# Fitting a nanobody to a bacterial HepT-like protein

The starting design is a nanobody modelled against a mostly helical surface of its target, a bacterial HepT-like domain-containing protein.

Starting design: EVQLVESGGGLVQPGGSLRLSCAASGGTSNIGSMGWFRQAPGKEREFVAAIGSRSGYTAYADSVKGRFTISADNSKNTAYLQMNSLKPEDTAVYYCAKLRALGRNDWGQGTLVTVSS

Target: MNRDELLLLVGEIQESRVVLGNIQDLYAAYEAGFRDEQKRDIRDAVMLADIFCNTYTCVETILFRISRVFENHLDAHQWHKELLRKMRIEVPGIRKAVLSRDSYPLLDELRLFRHFKRYYYDFDYDWSRLDYLKSVYERLQPLIDKDLEDYVDFLLTCANDDVP

Here is the predicted structure of the unmutated complex.
């Protein structure tokens, strides 16, 4: 892959990281205003579900673009689960691992949540599960930010090594 | 390190209005998410309002809904709190905060608002 292709991929990743940051900012503002567990209602649940799903979708888009550049033949039937699994491992001679060991299980929790929300629509949210997912989301953010920063640094190193 | 400087506090009659400003400096990022909190004498600091400056999301404490409006000007790295229909119970030191996950906010030093005849 040539320097221009690597730099384009970096640009796409950085654009998506801005979106991820915007979701993080929304979460911080929402959490600052949330003070009373007894007053939680469907609007709070919808807000959190949207934040969790959009976070996963944003990261998934990044991982998919990386996969398209390095691994063009994902199985369409299993690609969501297989994508995360592939990004956790290094493929020697092809691709550096994108997800750290600590990020993968947290991101997988958000994947499962989005999957069930998308296919099993239900207004009666379980607050015990949503509170658990809040902890997952909060733990994930610094880890995924570091993973993506490290991967951008890796791609930039590869771009410099391609100079004739 | 972000530094936050509040201004606009003062003495006002019940029913009056004030506009608080919070200028952010020293950071490398945009204004992000900003909030206002207040602390009355002998009371704990309480949430007043928050804004996600890029999303436009806003939240208000029930006690100020319909009377207070939070806004932001990203070009000036400044958040504002427009306070209308002020009541004696709004008397407090008002603190600006840059909001971060897990409650790791950066805080200003506060500006006093006194609502009294």
């Amino acid at each position: 892959m040539n320097r221009d292709e690597l730099l384009l991929l970096v640009g796409e990743i950085q654009e998506s990281r801005v979106v991820l940051g915007n979701i993080q900012d929304l979460y911080a503002a929402y959490e600052a205003g949330f003070r009373d567990e007894q007053k939680r209602d469907i609007r709070d649940a919808v807000m959190l579900a949207d934040i969790f799903c959009n976070t996963y979708t944003c990261v998934e888009t990044i991982l998919f673009r990386i996969s398209r550049v390095f691994e063009n033949h994902l199985d369409a039937h299993q690609w969501h689960k297989e994508l995360l699994r592939k990004m956790r491992i290094e493929v020697p001679g092809i691709r550096k691992a994108v997800l750290s060991r600590d990020s993968y299980p947290l991101l997988d929790e958000l994947r499962l949540f989005r999957h069930f929300k998308r296919y099993y629509y239900d207004f009666d949210y379980d607050w015990s599960r949503l509170d658990y997912l809040k902890s997952v989301y909060e733990r994930l953010q610094p880890l995924i930010d570091k993973d993506l920063e490290d991967y951008v640094d890796f791609l930039l190193t590869c771009a410099n090594d391609d100079v004739p | 390190e972000v530094q936050l400087v509040e201004s606009g506090g003062g003495l006002v009659q019940p029913g009056g209005s004030l506009r608080l400003s919070c200028a952010a400096s020293g950071g490398t990022s945009n204004i992000g998410s900003m909030g206002w909190f207040r602390q009355a004498p002998g009371k704990e600091r309480e949430f007043v309002a928050a804004i996600g400056s890029r999303s436009g999301y806003t939240a208000y404490a029930d006690s100020v809904k319909g009377r207070f409006t939070i806004s932001a000007d990203n070009s000036k790295n400044t958040a504002y709190l427009q306070m209308n229909s002020l009541k004696p119970e709004d008397t407090a030191v008002y603190y600006c905060a840059k909001l971060r996950a897990l409650g790791r906010n950066d805080w200003g030093q506060g500006t006093l608002v006194t609502v009294s005849s």

The binder's Y57, in CDR2, lies against target L26, A29, Y30 and M47, while its A50 meets A29. In CDR1, S33 hydrogen-bonds to the backbone of target D25. From CDR3, L99 covers target A28, A29 and A32, and L102 reaches E138. In the framework, F47 rests on target A32, G33 and R35, and D62 forms a salt bridge with K39.

Numbering runs sequentially along each chain, without an antibody scheme. Every structure and outcome here is computed, and none comes from an experiment. Each step alters the baseline, meaning the best design so far.

## The CDR2 tyrosine and the flanks of CDR3

Step 1. What does Y57->W do in CDR2?

Prediction: It is expected to reduce affinity greatly, and the baseline stands. Tyrosine fits against target L26, A29, Y30 and M47, whereas the tryptophan variant cannot be placed reliably. This largely hydrophobic patch should welcome an aromatic ring, so the indole's size or shape may be the difficulty.

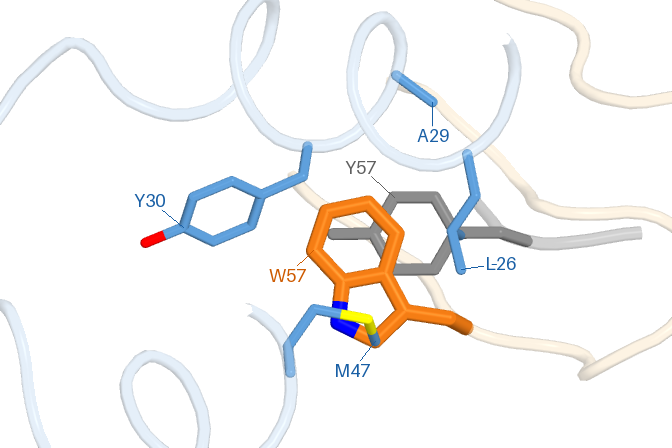
Y57->W beside target L26, A29, Y30 and M47, with the old side chain in gray, the new one in orange and target residues in blue. These views use one predicted model apiece and draw its polar contacts as dashes; the text goes by what most predictions agree on, which may be fewer bonds.

Step 2. How does N105->Y, toward the end of CDR3, fare?

Prediction: The replacement is expected to enhance affinity and joins the baseline. Asparagine has no lasting contact with the target, while tyrosine grazes A32. The ring may cover a little nonpolar surface, though so light a touch hardly explains the gain.

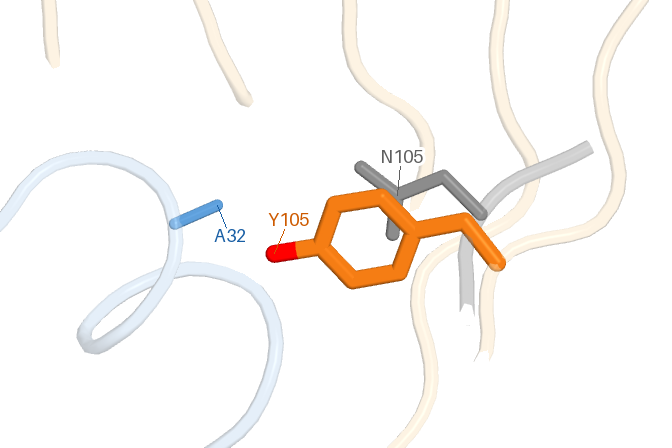
N105->Y near target A32.

Step 3. What follows from L99->F in CDR3?

Prediction: A large loss of affinity is expected, so leucine stays. In the baseline it rests on target A28 and A32; with phenylalanine, no dependable binding arrangement emerges. Alanines let a partner come close to a helix, perhaps leaving too little room for a rigid ring.

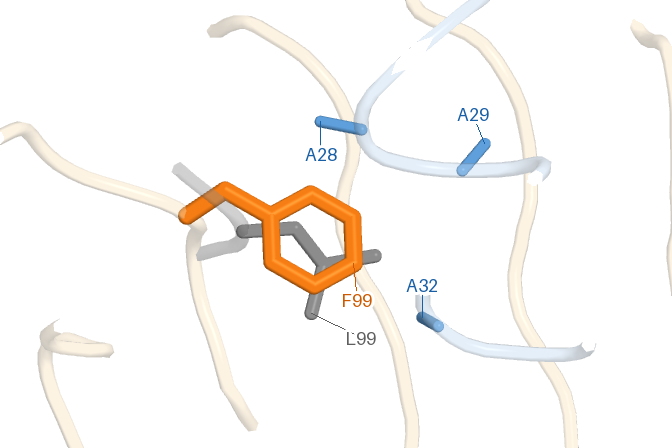
L99->F, superimposed on the baseline pose, with target A28, A29 and A32.

## CDR2 beside target N22

Step 4. What happens with R54->H in CDR2?

Prediction: This is expected to reduce affinity sharply and is dropped. Arginine lies against target N22 and hydrogen-bonds to it, while the histidine variant finds no settled position. The shorter side chain may be unable to span that distance.

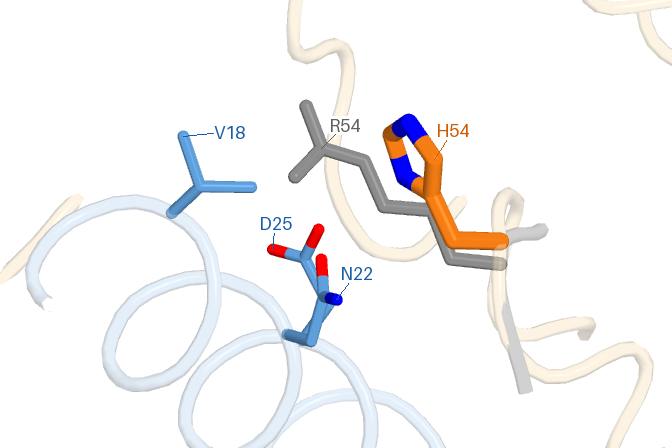
R54->H, overlaid on the baseline pose, with target V18, N22 and D25.

Step 5. And R54->Q at the same position?

Prediction: Expected affinity again falls steeply, and arginine remains. Glutamine could in principle hydrogen-bond to target N22, yet its complex cannot be modelled with confidence. Taken with histidine, this suggests that arginine's reach or positive charge matters beyond simple polarity.

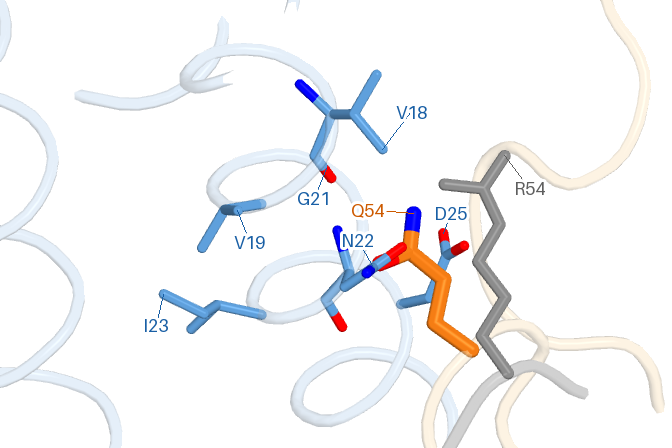
R54->Q, overlaid on the baseline pose, with target residues including V18, N22 and D25.

## CDR3 near target E31, and CDR2 near L26

Step 6. What comes of G103->R in CDR3?

Prediction: Arginine is expected to enhance affinity and is carried forward. Where glycine has no stable contact, the new side chain lies along target E31 and hydrogen-bonds to its backbone. This added attachment seems to outweigh the loss of packing between binder F47 and target R35.

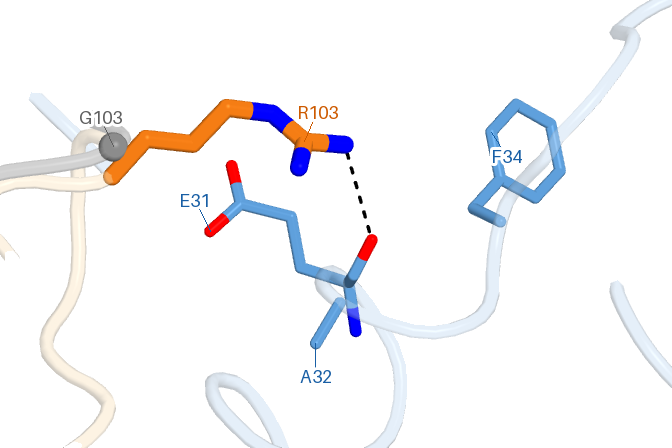
G103->R with target E31, A32 and F34.

Step 7. Next door, what is the effect of L102->G?

Prediction: Affinity is expected to rise, making this the new baseline. Leucine's packing against target E138 gives way to a hydrogen bond from the glycine backbone to target E31. Binder A101 now meets target Y27, and the backbone of binder R103 also bonds to E31. Glycine's flexibility plausibly lets the loop settle closer.

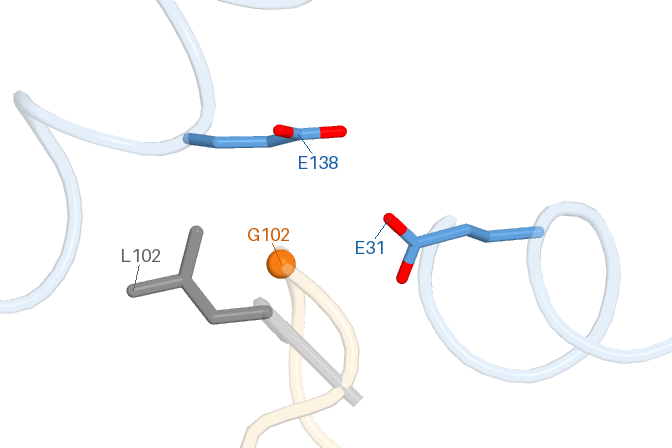
L102->G with target E31 and E138.

Step 8. What if CDR2 and CDR3 change together, as Y57->W/G102->K?

Prediction: The pair is expected to reduce affinity greatly, and neither is kept. Tryptophan retains tyrosine's target partners, L26, A29, Y30 and M47. Lysine preserves the backbone bond to target E31 and adds packing on E138, but binder R103 loses its packing on E31 and the bond from its own backbone. Step 1 makes tryptophan a suspect, although a disturbed CDR3 could contribute too.

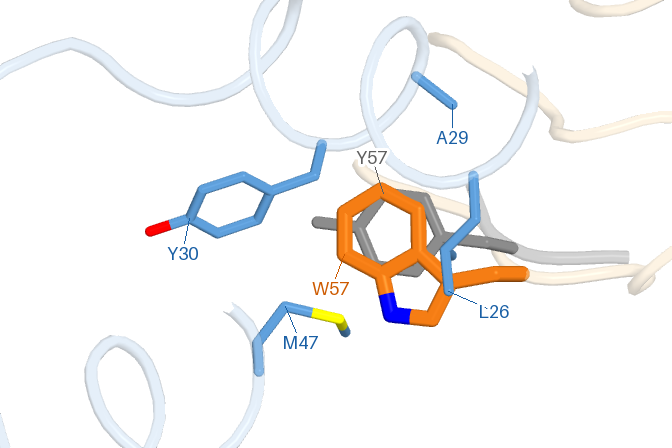
Y57->W with target L26, A29, Y30 and M47.

Step 9. How does the binder respond to Y57->Q?

Prediction: Glutamine is expected to reduce affinity, so tyrosine stays. Contact with target L26 survives, but those with A29, Y30 and M47 disappear, and binder A50 also loses its packing on A29. A flexible polar side chain probably covers this patch less well than tyrosine's flat ring.

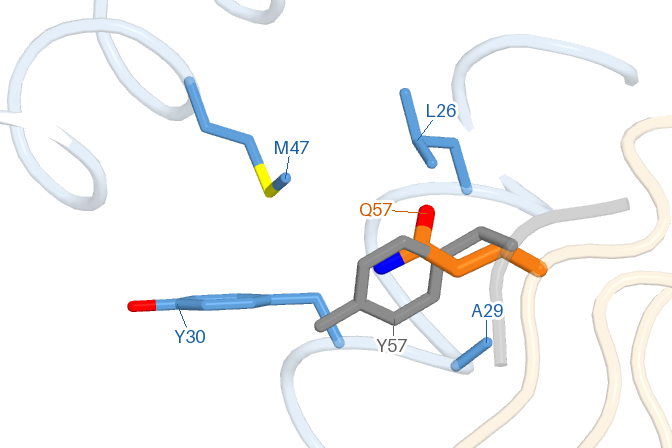
Y57->Q with target L26, A29, Y30 and M47.

## Along the target helix from N22 to A32

Step 10. What do we get from I51->V/R100->K, in CDR2 and CDR3?

Prediction: Affinity is expected to stay about level, and the baseline is unchanged. Either residue at binder position 51 only brushes target A29, and either at 100 only brushes A28 and E31. Similar chemistry at marginal contacts presumably leaves little to gain or lose.

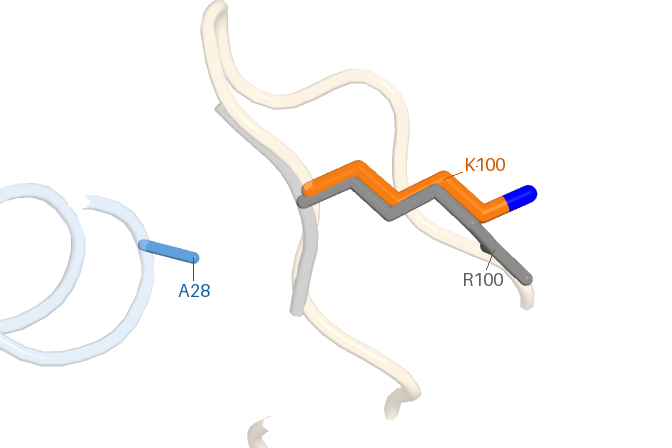
R100->K near target A28.

Step 11. One position along in each loop, what about G52->A/A101->P?

Prediction: Together they are expected to enhance affinity, and both enter the baseline. Glycine 52 merely skims target D25 and A29, whereas alanine packs against D25. At 101, proline keeps the contact with target Y27 and extends to Q24, Y137 and Q141. Binder S33 also gains a hydrogen bond to the backbone of target A29. Proline may fill space between helices while stiffening the loop, but neither replacement is tested alone, so the credit cannot be divided.

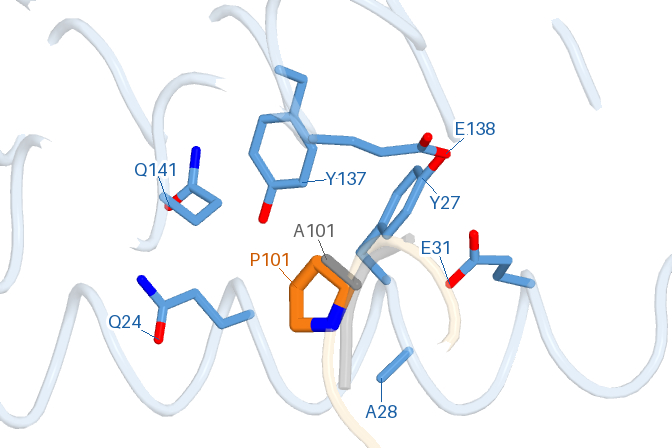
A101->P among target residues including Q24, Y27, Y137 and Q141.

Step 12. In CDR1, what does S33->R do?

Prediction: Lower affinity is expected, and serine is retained. Serine sits against target D25 and hydrogen-bonds to the backbone at D25 and A29. Arginine keeps the packing but trades those bonds for a salt bridge with D25. Its bulk may cost more so close to the helix than the charge pairing returns.

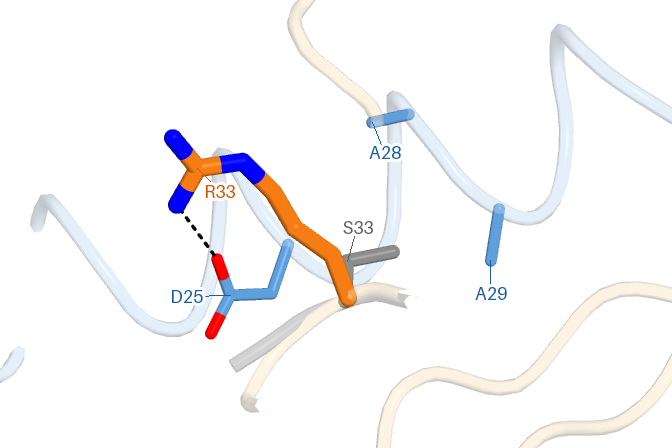
S33->R with target D25, A28 and A29.

Step 13. Where does S33->A/Y105->N, in CDR1 and CDR3, leave the design?

Prediction: Little change in affinity is expected, and the baseline holds. Alanine still packs against target D25 without serine's hydrogen bonds, and asparagine gives up tyrosine's faint touch on A28 and A32. Binder G102 and R103 lose their hydrogen bonds to target E31, while R103 gains a salt bridge with target D145. These shifts may offset one another, or small size may matter more than hydrogen bonding at 33.

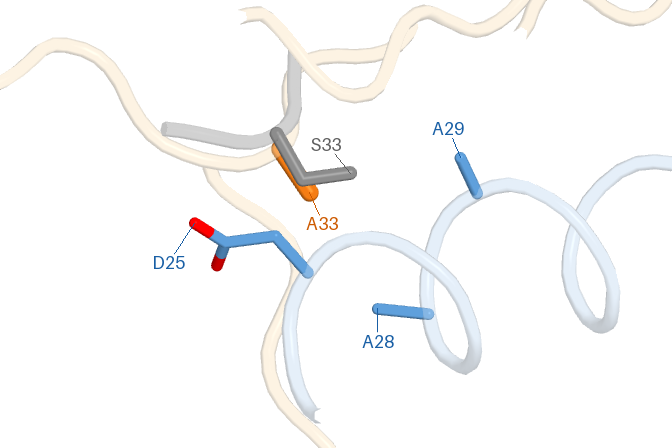
S33->A with target D25, A28 and A29.

Step 14. What happens when R103->G restores the original CDR3 residue?

Prediction: Affinity is expected to be much the same, and arginine stays in the baseline. Its packing and hydrogen bonds with target E31 vanish, and glycine makes no consistent contact. The contacts do not explain this outcome. Perhaps the replacements adopted since step 6 make the loop less dependent on arginine.

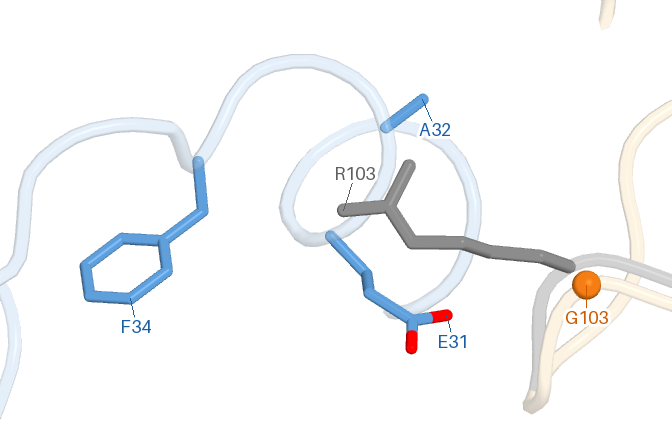
R103->G with target E31, A32 and F34.

Step 15. Within CDR2, how does I51->F/S55->Y turn out?

Prediction: The pair is expected to leave affinity roughly unchanged and is not adopted. Phenylalanine, like isoleucine, scarcely reaches target A29. Tyrosine packs against target N22 and L26, where serine only grazes L26. Binder K98 gains a salt bridge with target D25, and binder S33 exchanges its bonds to the target backbone for one to the D25 side chain. New contacts evidently need not add up to a predicted gain.

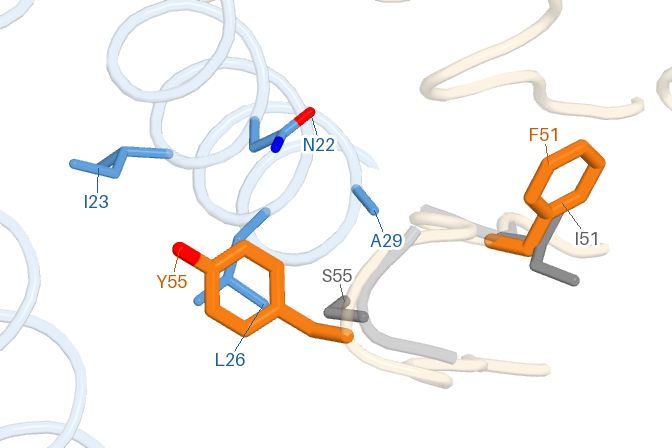
I51->F/S55->Y with target N22, I23, L26 and A29.

Step 16. What about I51->L alone?

Prediction: No appreciable shift in affinity is expected, so isoleucine remains. Both side chains make only glancing contact with target A29. Alongside the valine and phenylalanine variants, this suggests a position tolerant of different hydrophobic residues.

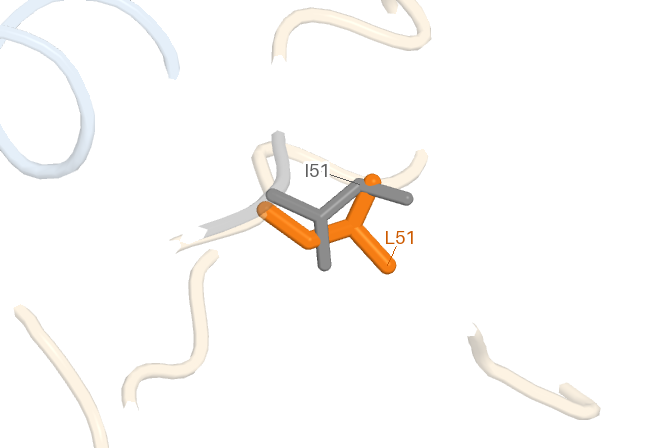
I51->L, with no target residue near enough to be drawn.

Step 17. What results from S33->W/L99->K, in CDR1 and CDR3?

Prediction: This combination is expected to reduce affinity severely and is set aside. In the baseline, serine bonds to the target backbone at D25 and A29, and leucine rests on A28; the variant has no trustworthy placement. Tryptophan may crowd the helix, and lysine may bring charge onto a nonpolar surface, but their effects cannot be separated.

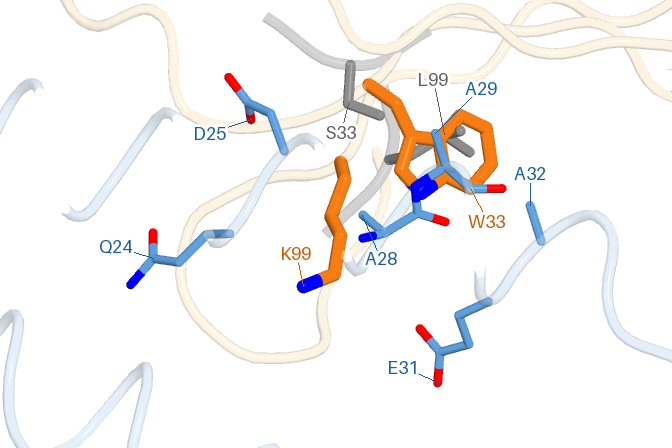
S33->W/L99->K, superimposed on the baseline pose, with target residues including D25, A28, A29 and A32.

## The whole interface

The best design is the baseline reached in step 11, carrying G52->A/A101->P/L102->G/G103->R/N105->Y. Its modelled interface is confident, and its expected affinity is far above that of the start.

Final design: EVQLVESGGGLVQPGGSLRLSCAASGGTSNIGSMGWFRQAPGKEREFVAAIASRSGYTAYADSVKGRFTISADNSKNTAYLQMNSLKPEDTAVYYCAKLRPGRRYDWGQGTLVTVSS

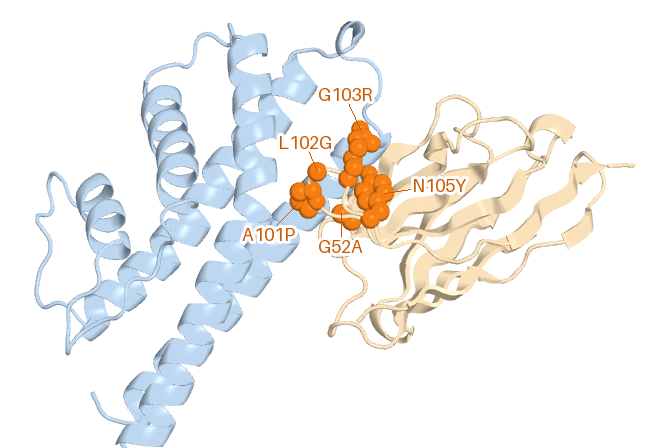
The final complex, with the target in pale blue, the binder in pale orange and side chains that differ from the start as orange spheres.

The predictions favor a close fit along the target's alanine-rich helix. They favor tyrosine at binder position 57, over target L26, A29, Y30 and M47; leucine at 99, against A28; and arginine at 54, reaching N22. Position 33 appears to suit a small residue beside target D25. Binder F47 and A50 add packing, though no step tests them.

In CDR3, the predictions favor glycine at 102, whose backbone bonds to target E31, and proline at 101, against Q24, Y27, Y137 and Q141, when paired with alanine at 52 in CDR2. Arginine at 103 and tyrosine at 105 help when introduced, but later revert with little predicted effect, the latter as part of a pair. The replacements tried at 51, 55 and 100 make little difference.

The changes to avoid, on these predictions, are tryptophan or glutamine at 57, histidine or glutamine at 54, phenylalanine at 99 and bulky residues at 33. Lysine at 99 or 102 is suspect, though each appears only alongside another replacement. On this surface, matching shape seems to count for more than adding size or charge.